# Mutating a nanobody against a DUF11 domain-containing protein

The target, a DUF11 domain-containing protein from Actinomycetes: MSATTRYRAAMVVGAAALLMGGPAWALPQPAPHAVAAAPSNSDLEAVRIDPDAAPPGGETSLHAFVANLGPEATNSPLVITVNLPRGTEARDPYFPGDCEASGNHRTVRCEFPAGLKSQRTATAIVPIHLDQNLAPGTVLKGRWAVHSPDDRNQQNNRVEFDIKVEDAPPER

The starting nanobody, numbered sequentially along the chain: EVKLVESGGGLVQPGGSLRLSCAASGSTDGIQNMGWYRQTPGKQRDLVADIDDDPEAYYGDSVKGRFTISRDNTKNTVYLQMNSLKPEDTAVYYCYGFAINMKKYWGQGTQVTVSS

Structure prediction before any mutation:
């Protein structure tokens, strides 16, 4: 199952009818000349996918899924930052493998290189361990965000997610 | 960039106490986690303590109950109170910072020696 397929079908809405006679301040970027070109014109969307439920002391994972809605590819790195709730810890191995975690293992930073094309996706995968002391039935709330200087829309670059703590299985 | 400067290390007898400080300067916006790792020769750095911006403290198993990490309200300085020191605590102690938009930052380290 490809998350890419879902986001290739995503609607790109609202661009069409206003291209005629736009004001000069809305012009497309002129042919680049200088090294100090502005950040690219990308719209990076954080897509919510809740981790599977797990019992106390169990394991699950977060798939932090970013779609570039366009119209341009990124020309700077993008960073995914995950903030896990109390009662959980991130565990190796991450994807990409060079993600870094804070000392308390609840913040994870994953960097992706520039060049994420329009209508393409990037995904960080963060394995999660749940503390043994969690009460079954608890819903733990985490969040993650994507950050890039290329991202022109800051209203869709953060999500909250739920981790549901399921009942401990019957003994043995 | 961010610069981290440790202070407060030194020589102390077993059972003694030390307080380490780490001051962050430069572009400190966005530092979410600060804390301490320690390293003995021939080994990898081990977590000692971490404190986030909530703040919530987290400790390595070998120091729980003996060490306390705290963070200044301005979030630019972190402290490590080390009590009941043991010879096994002898190491170079490194301050670290972890920022939302950047990788981990490390100080240059301060030596702590616990010896009679």
């Amino acid at each position: 199952m490809s998350a890419t397929t879902r986001y290739r079908a995503a609607m790109v809405v609202g661009a069409a009818a206003l291209l005629m006679g736009g004001p000069a301040w809305a012009l497309p970027q002129p042919a680049p000349h200088a090294v100090a070109a502005a950040p690219s014109n990308s719209d990076l969307e954080a897509v919510r996918i809740d981790p599977d439920a797990a019992p106390p002391g169990g394991e699950t994972s977060l798939h932090a899924f970013v779609a570039n809605l366009g119209p341009e590819a990124t020309n700077s790195p993008l960073v995914i930052t995950v903030n896990l709730p109390r009662g959980t810890e991130a565990r190796d191995p991450y994807f990409p493998g060079d993600c870094e975690a804070s000392g308390n293992h609840r913040t994870v930073r994953c960097e992706f290189p520039a060049g994420l094309k329009s209508q393409r996706t990037a995904t960080a995968i963060v394995p999660i361990h749940l503390d043994q002391n969690l009460a079954p039935g608890t819903v733990l709330k985490g969040r993650w965000a994507v950050h890039s200087p290329d991202d022109r829309n800051q209203q869709n670059n953060r999500v909250e997610f739920d981790i549901k703590v399921e009942d401990a299985p019957p003994e043995r | 960039e961010v610069k981290l400067v440790e202070s407060g290390g030194g020589l102390v007898q077993p059972g003694g106490s030390l307080r380490l400080s780490c001051a962050a300067s430069g572009s400190t916006d966005g530092i979410q986690n600060m804390g301490w790792y320690r390293q003995t020769p021939g080994k990898q750095r081990d977590l000692v303590a971490d404190i986030d911006d909530d703040p919530e403290a987290y400790y390595g198993d070998s120091v729980k109950g003996r060490f306390t990490i705290s963070r200044d309200n301005t979030k630019n300085t972190v402290y490590l109170q080390m009590n009941s020191l043991k010879p096994e605590d002898t190491a170079v102690y490194y301050c670290y910072g972890f920022a939302i938009n950047m990788k981990k930052y490390w100080g240059q380290g301060t030596q702590v020696t616990v010896s009679s």

Every structure and outcome here is a computed prediction, untested by experiment.

## 1. E56D/F98M

My read on E56D/F98M was a probable loss in predicted affinity against the baseline, the best design so far. The binder's E56, in CDR2, had formed salt bridges with target R86 and R106, while its F98, in CDR3, lay against target E100, A101, S102, T107 and R109. Aspartate shortened one side chain and methionine removed the other's ring. The mutant had no reliable pose to explain the loss.

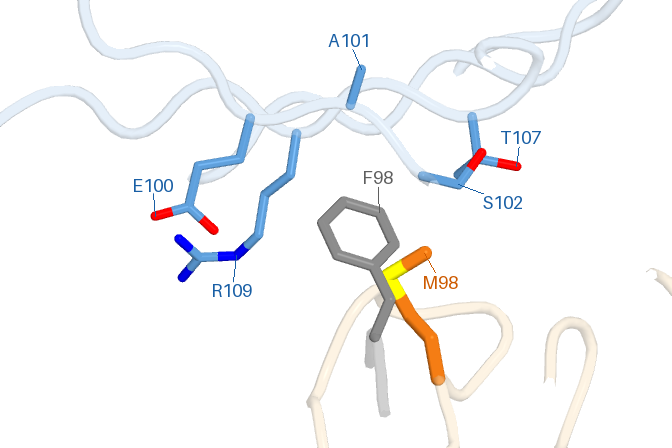
F98M beside target E100, A101, S102, T107 and R109, with the old side chain gray, the new one orange and the target blue. Here and below, any dashes link polar atoms that lie close in one sampled model; only those that persist from model to model count as bonds in the text.

## 2. D54Y/K104W

The D54Y/K104W mutant was predicted to bind worse. In CDR2, D54 had paired with target R86, and in CDR3, K104 had hydrogen-bonded to target E100 and the backbone of A101. Both charged residues became bulky aromatics, which may suit these polar partners poorly, though the new pose was too uncertain to tell.

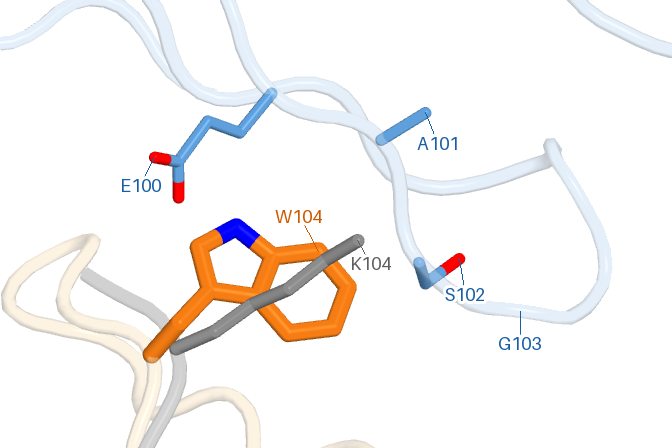
K104W laid onto the earlier pose, near target E100, A101, S102 and G103.

## 3. F98W/I100L

What F98W/I100L did to predicted binding was weaken it. Tryptophan enlarged the binder's ring at target residues 100–102, and leucine moved the branch point of I100, which had rested on target T81. Both positions stayed hydrophobic, so shape may have mattered, but no dependable pose emerged.

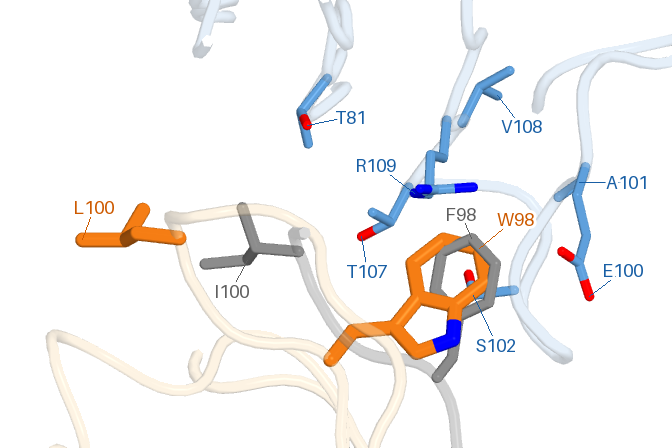
F98W/I100L with target T81, E100, A101, S102, T107 and R109.

## 4. Y58H/A99L

Y58H/A99L underperformed the baseline in the prediction. The binder's Y58, in CDR2, had hydrogen-bonded to target E89 and leaned on N104 and H105, while its A99 only grazed target R109. Histidine offered less reach and leucine added bulk. The mutant could not be placed with confidence, leaving the cause open.

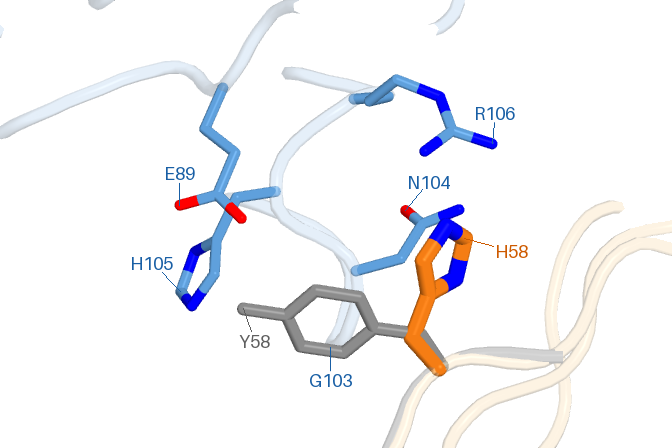
Y58H laid onto the earlier pose, near target E89, G103, N104 and H105.

## 5. F98Y/I100Q

For F98Y/I100Q, the computed verdict was a loss. Tyrosine added a hydroxyl to the binder's ring by target A101 and T107, and glutamine put an amide where isoleucine had met target T81. Burying polar groups without partners is costly, which is one possible explanation, but the pose was unresolved.

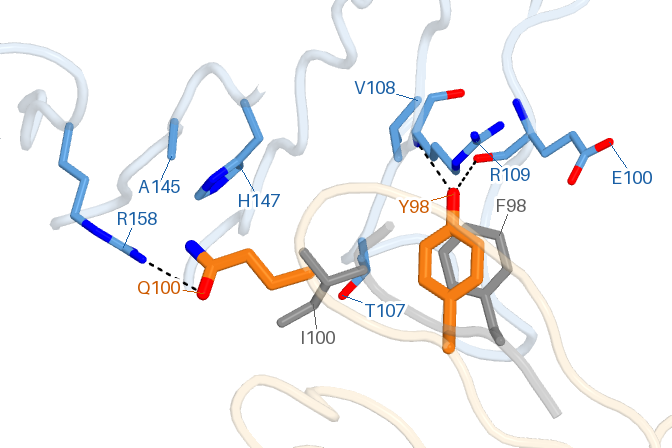
F98Y/I100Q with target E100, T107, R109, A145 and H147.

## 6. F98Y/N101D

I read F98Y/N101D as a likely drop in predicted affinity. The binder's N101 had hydrogen-bonded to target R109 through its backbone, so that bond did not call for an acidic side chain. With the ring at 98 also changed and no trustworthy pose, neither mutation could be singled out.

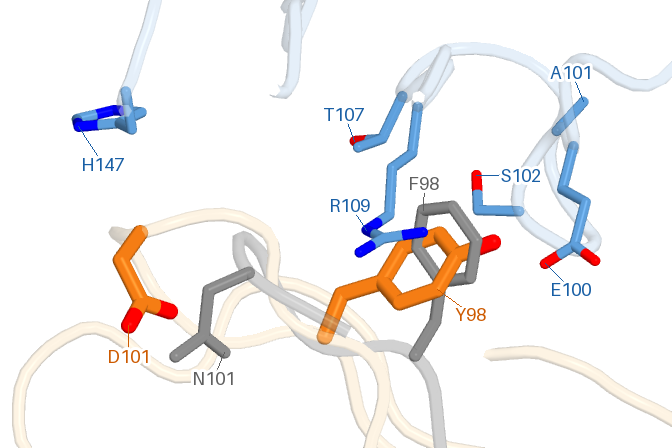
F98Y/N101D with target E100, A101, S102, T107, R109 and H147.

## 7. D54E/E56D

The D54E/E56D mutant was predicted to bind better and became the baseline. The two CDR2 acids traded lengths yet kept their salt bridges, 54 with target R86 and 56 with R86 and R106. Elsewhere, binder N33 gained hydrogen bonds to target S102 and T107, and binder D52 gained one to target N104, while binder Y58 lost its bond to target E89. The exchange may have let the nanobody settle more closely around this target loop.

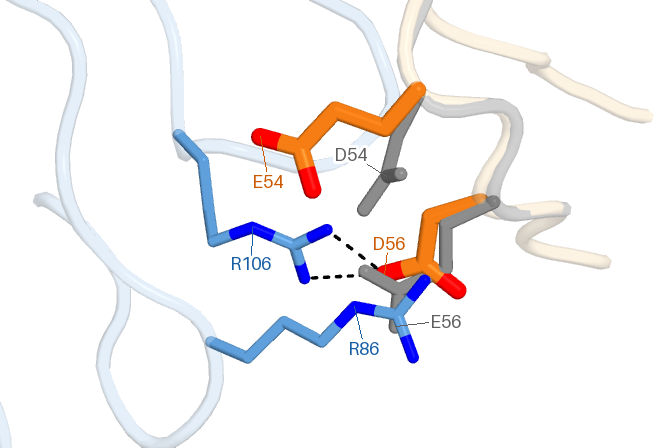
D54E/E56D with target R86 and R106, the old binder laid onto the new pose.

## 8. D56G/F98L

D56G/F98L greatly weakened predicted binding. Glycine removed the binder's carboxylate between target R86 and R106, and leucine replaced the ring beside target A101 and S102. Losing two salt bridges was a plausible cause, although the mutant gave no firm pose to check.

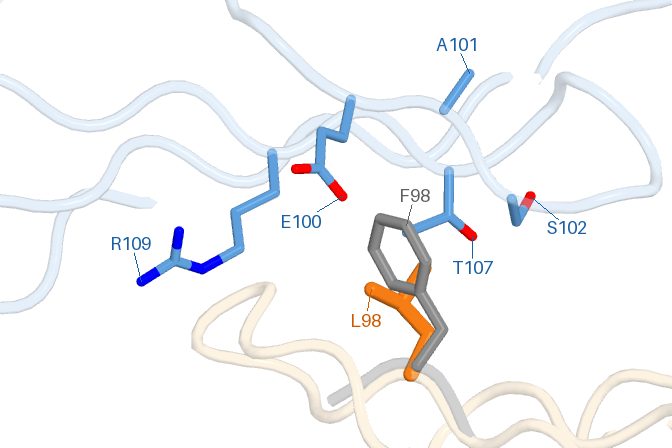
F98L laid onto the earlier pose, near target E100, A101, S102, T107 and R109.

## 9. D56W/Y96T/M102D

D56W/Y96T/M102D fell far short of the baseline in the prediction. Tryptophan took away the negative charge facing the two target arginines. In CDR3, threonine was probably too short to copy Y96's hydrogen bond to the backbone of target G103, while M102 had bonded to target R109 through its own backbone. Where this mutant would sit remained unclear.

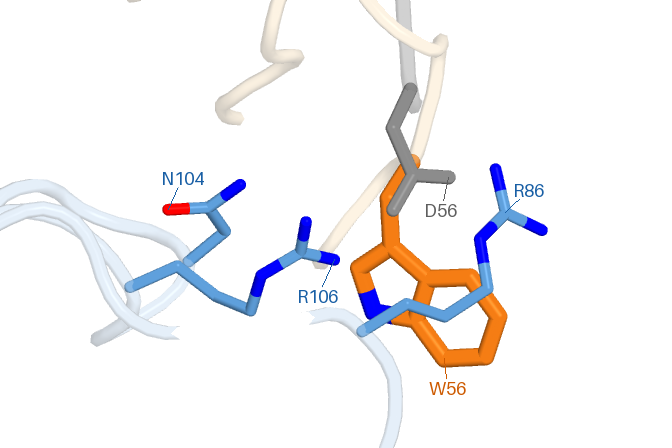
D56W with target R86, N104 and R106.

## 10. D50N/Y58F/N101S

The computed verdict on D50N/Y58F/N101S was a large loss. Binder D50, in CDR2, had hydrogen-bonded to the backbone of target G103, and binder Y58 had lain against G103 and N104. Binder N101 only brushed target R109. No credible pose resulted, but losing a charge and a hydroxyl so near one target loop may have been costly.

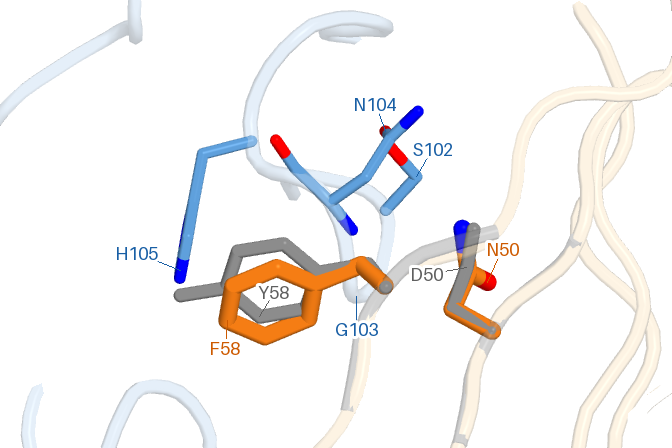
D50N/Y58F laid onto the earlier pose, near target S102, G103, N104 and H105.

## 11. D56N/Y58K/Y96S

My read on D56N/Y58K/Y96S was a steep fall in predicted affinity. The binder lost an acid at target R86 and R106, gained a positive charge nearby, and gave up both tyrosines that met target G103. Poorer charge matching and packing were both plausible, with no settled pose to separate them.

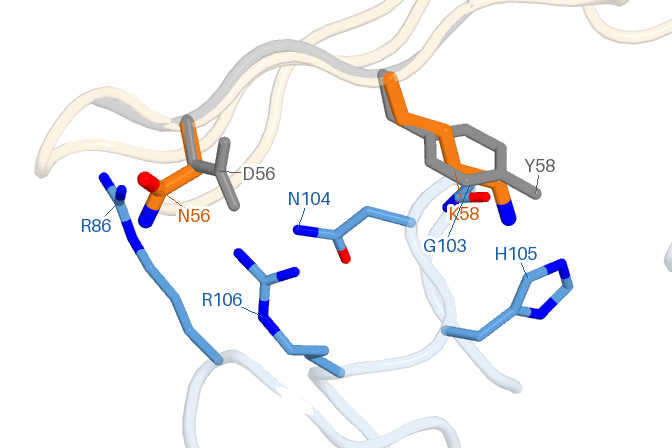
D56N/Y58K laid onto the earlier pose, near target R86, G103, N104 and R106.

## 12. Q32T/Y58H

The Q32T/Y58H mutant was predicted to bind much worse. In CDR1, Q32 had hydrogen-bonded to target N83, a distance threonine might not span. Histidine again shrank the binder's ring beside target G103 and N104. The pose was unreliable, so these remained guesses.

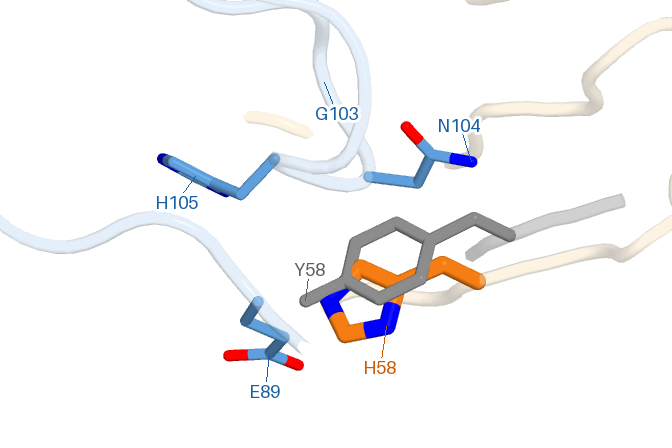
Y58H with target E89, G103, N104 and H105.

## 13. I100M/N101F/M102S

What I100M/N101F/M102S did to predicted binding was strengthen it, and this CDR3 mutant became the baseline. Where N101 had only skimmed target R109, F101 spread across target V79, T81, A145, V146 and H147. Binder M100 touched target T81 more lightly than isoleucine had, and binder S102 kept the backbone bond to target R109. Covering a partly hydrophobic strand surface with a ring was the likeliest source of the gain, though F101 was not tested alone.

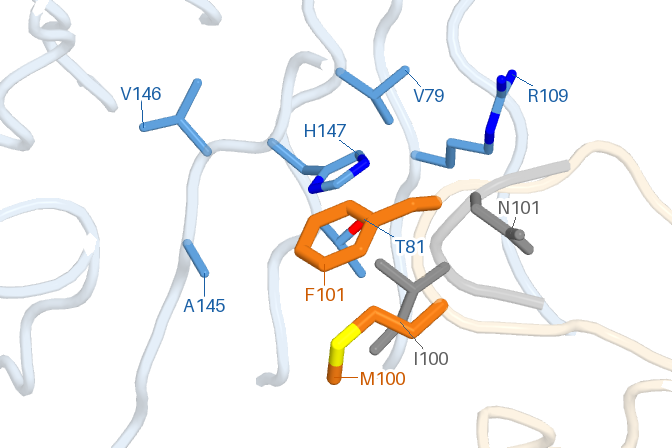
I100M/N101F with target V79, T81, R109, A145, V146 and H147.

## 14. D50N/Y96W/S102Y

D50N/Y96W/S102Y trailed the baseline by a wide predicted margin. Binder D50 and Y96 had both hydrogen-bonded to the backbone of target G103, and the mutations changed the charge of one and the shape of the other. Tyrosine also added bulk where binder S102 had met target R109 through its backbone. Disruption around G103 was a reasonable suspicion, but no convincing pose emerged.

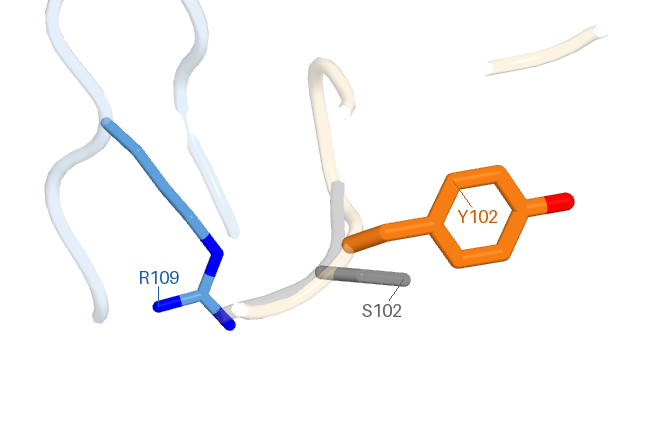
Binder S102Y laid onto the earlier pose, near target R109.

## 15. Q32E/D56I/F101Y

For Q32E/D56I/F101Y, the computed verdict was a heavy loss. Binder I56 still touched target R86 and R106 but could not form salt bridges, and binder Y101 kept only target H147 from the patch phenylalanine had covered. Binder E32 traded the bond to target N83 for packing on T107 and a salt bridge with R143.

Binder E54 also picked up target R106, and M100 made a backbone bond to target T81, while Y58 slipped off target G103. The new polar contacts apparently did not repay what was lost.

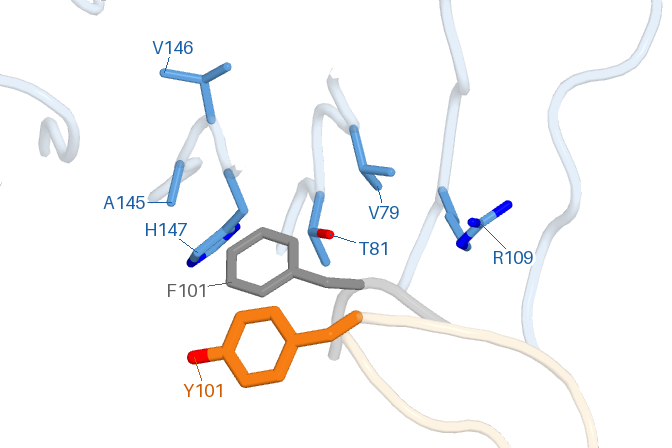
F101Y with target V79, T81, R109, A145, V146 and H147.

## 16. Y58F/F98W

I read Y58F/F98W as a sharp drop in predicted affinity. In this baseline, binder Y58 had regained its hydrogen bond to target E89. Lacking the hydroxyl, F58 lost that bond and its contact with target G103, keeping only N104. Binder W98 touched the same target residues as phenylalanine, so the visible damage was at 58, though strain from the larger ring could not be excluded.

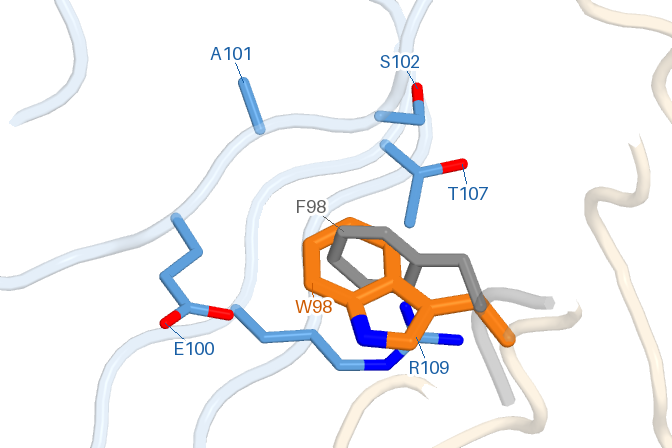
F98W with target E100, A101, S102, T107 and R109.

## 17. S102G/K103E

The S102G/K103E mutant was predicted to bind far worse. Binder G102 kept the backbone bond to target R109. Binder K103 had lightly touched target E100, R109 and E111, whereas E103 grazed only R109. The pose shifted, and binder F101 lost target T81 and A145. Repulsion from the target's glutamates or a more flexible CDR3 could have caused the movement.

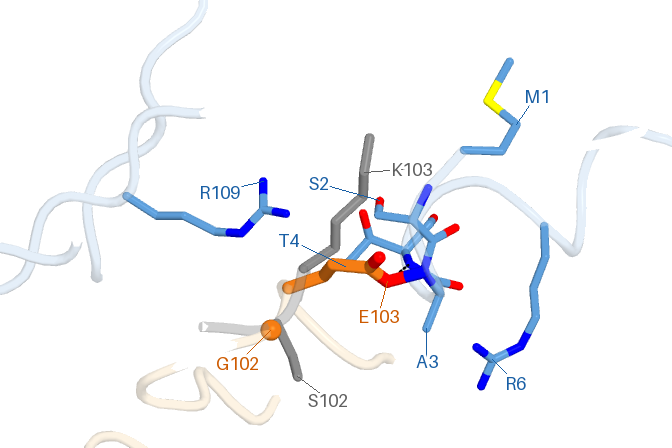
Binder S102G/K103E with target R109 and N-terminal residues including M1 and R6, the old binder laid onto the new pose.

## 18. G30E/F98M

G30E/F98M strengthened predicted binding and became the baseline. Position 30, in CDR1, had no lasting target contact before or after. Binder M98 kept target A101, S102 and T107 but let go of E100 and R109, and the backbone bond to R109 passed from binder S102 to F101.

A flexible methionine may have let the remodelled CDR3 settle, but the contacts did not clearly explain the gain. F98M and E56D had lost as a pair in the first mutant, so their effects seemed to depend on the surrounding sequence.

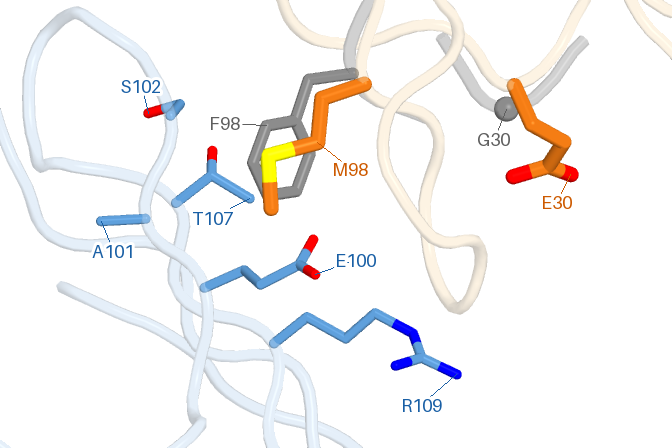
G30E/F98M with target E100, A101, S102, T107 and R109.

## What the target wants

The best design carried G30E/D54E/E56D/F98M/I100M/N101F/M102S. It was predicted to bind far better than the start, with a confidently modelled interface.

Its sequence: EVKLVESGGGLVQPGGSLRLSCAASGSTDEIQNMGWYRQTPGKQRDLVADIDDEPDAYYGDSVKGRFTISRDNTKNTVYLQMNSLKPEDTAVYYCYGMAMFSKKYWGQGTQVTVSS

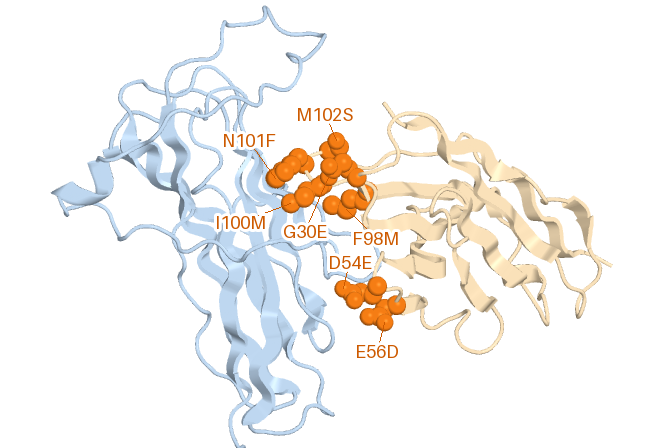
The final complex, with the target pale blue, the binder pale orange and the changed side chains as orange spheres.

The predictions favor a polar grip on the target loop from A101 to R106. Binder N33, D50, D52, Y96 and K104 supplied hydrogen bonds there, while framework L47 rested on target G103. At the edges, binder Q32 bonded to target N83 and binder Y58 to target E89. Target R86 and R106 appear to want acids, provided by binder D52, E54 and D56.

The favored CDR3 is hydrophobic where it meets the strands: phenylalanine at 101 over target V79, T81 and A145–H147, with methionine at 100 on T81. At 98, phenylalanine served, as did methionine in the final setting.

The predictions argue against removing the acid at binder position 56, replacing D50, Y58 or Y96, putting tryptophan or tyrosine at 98, adding a hydroxyl to F101, or combining glycine at 102 with an acid at 103. Every mutant carried several mutations, so these preferences are inferred from combinations.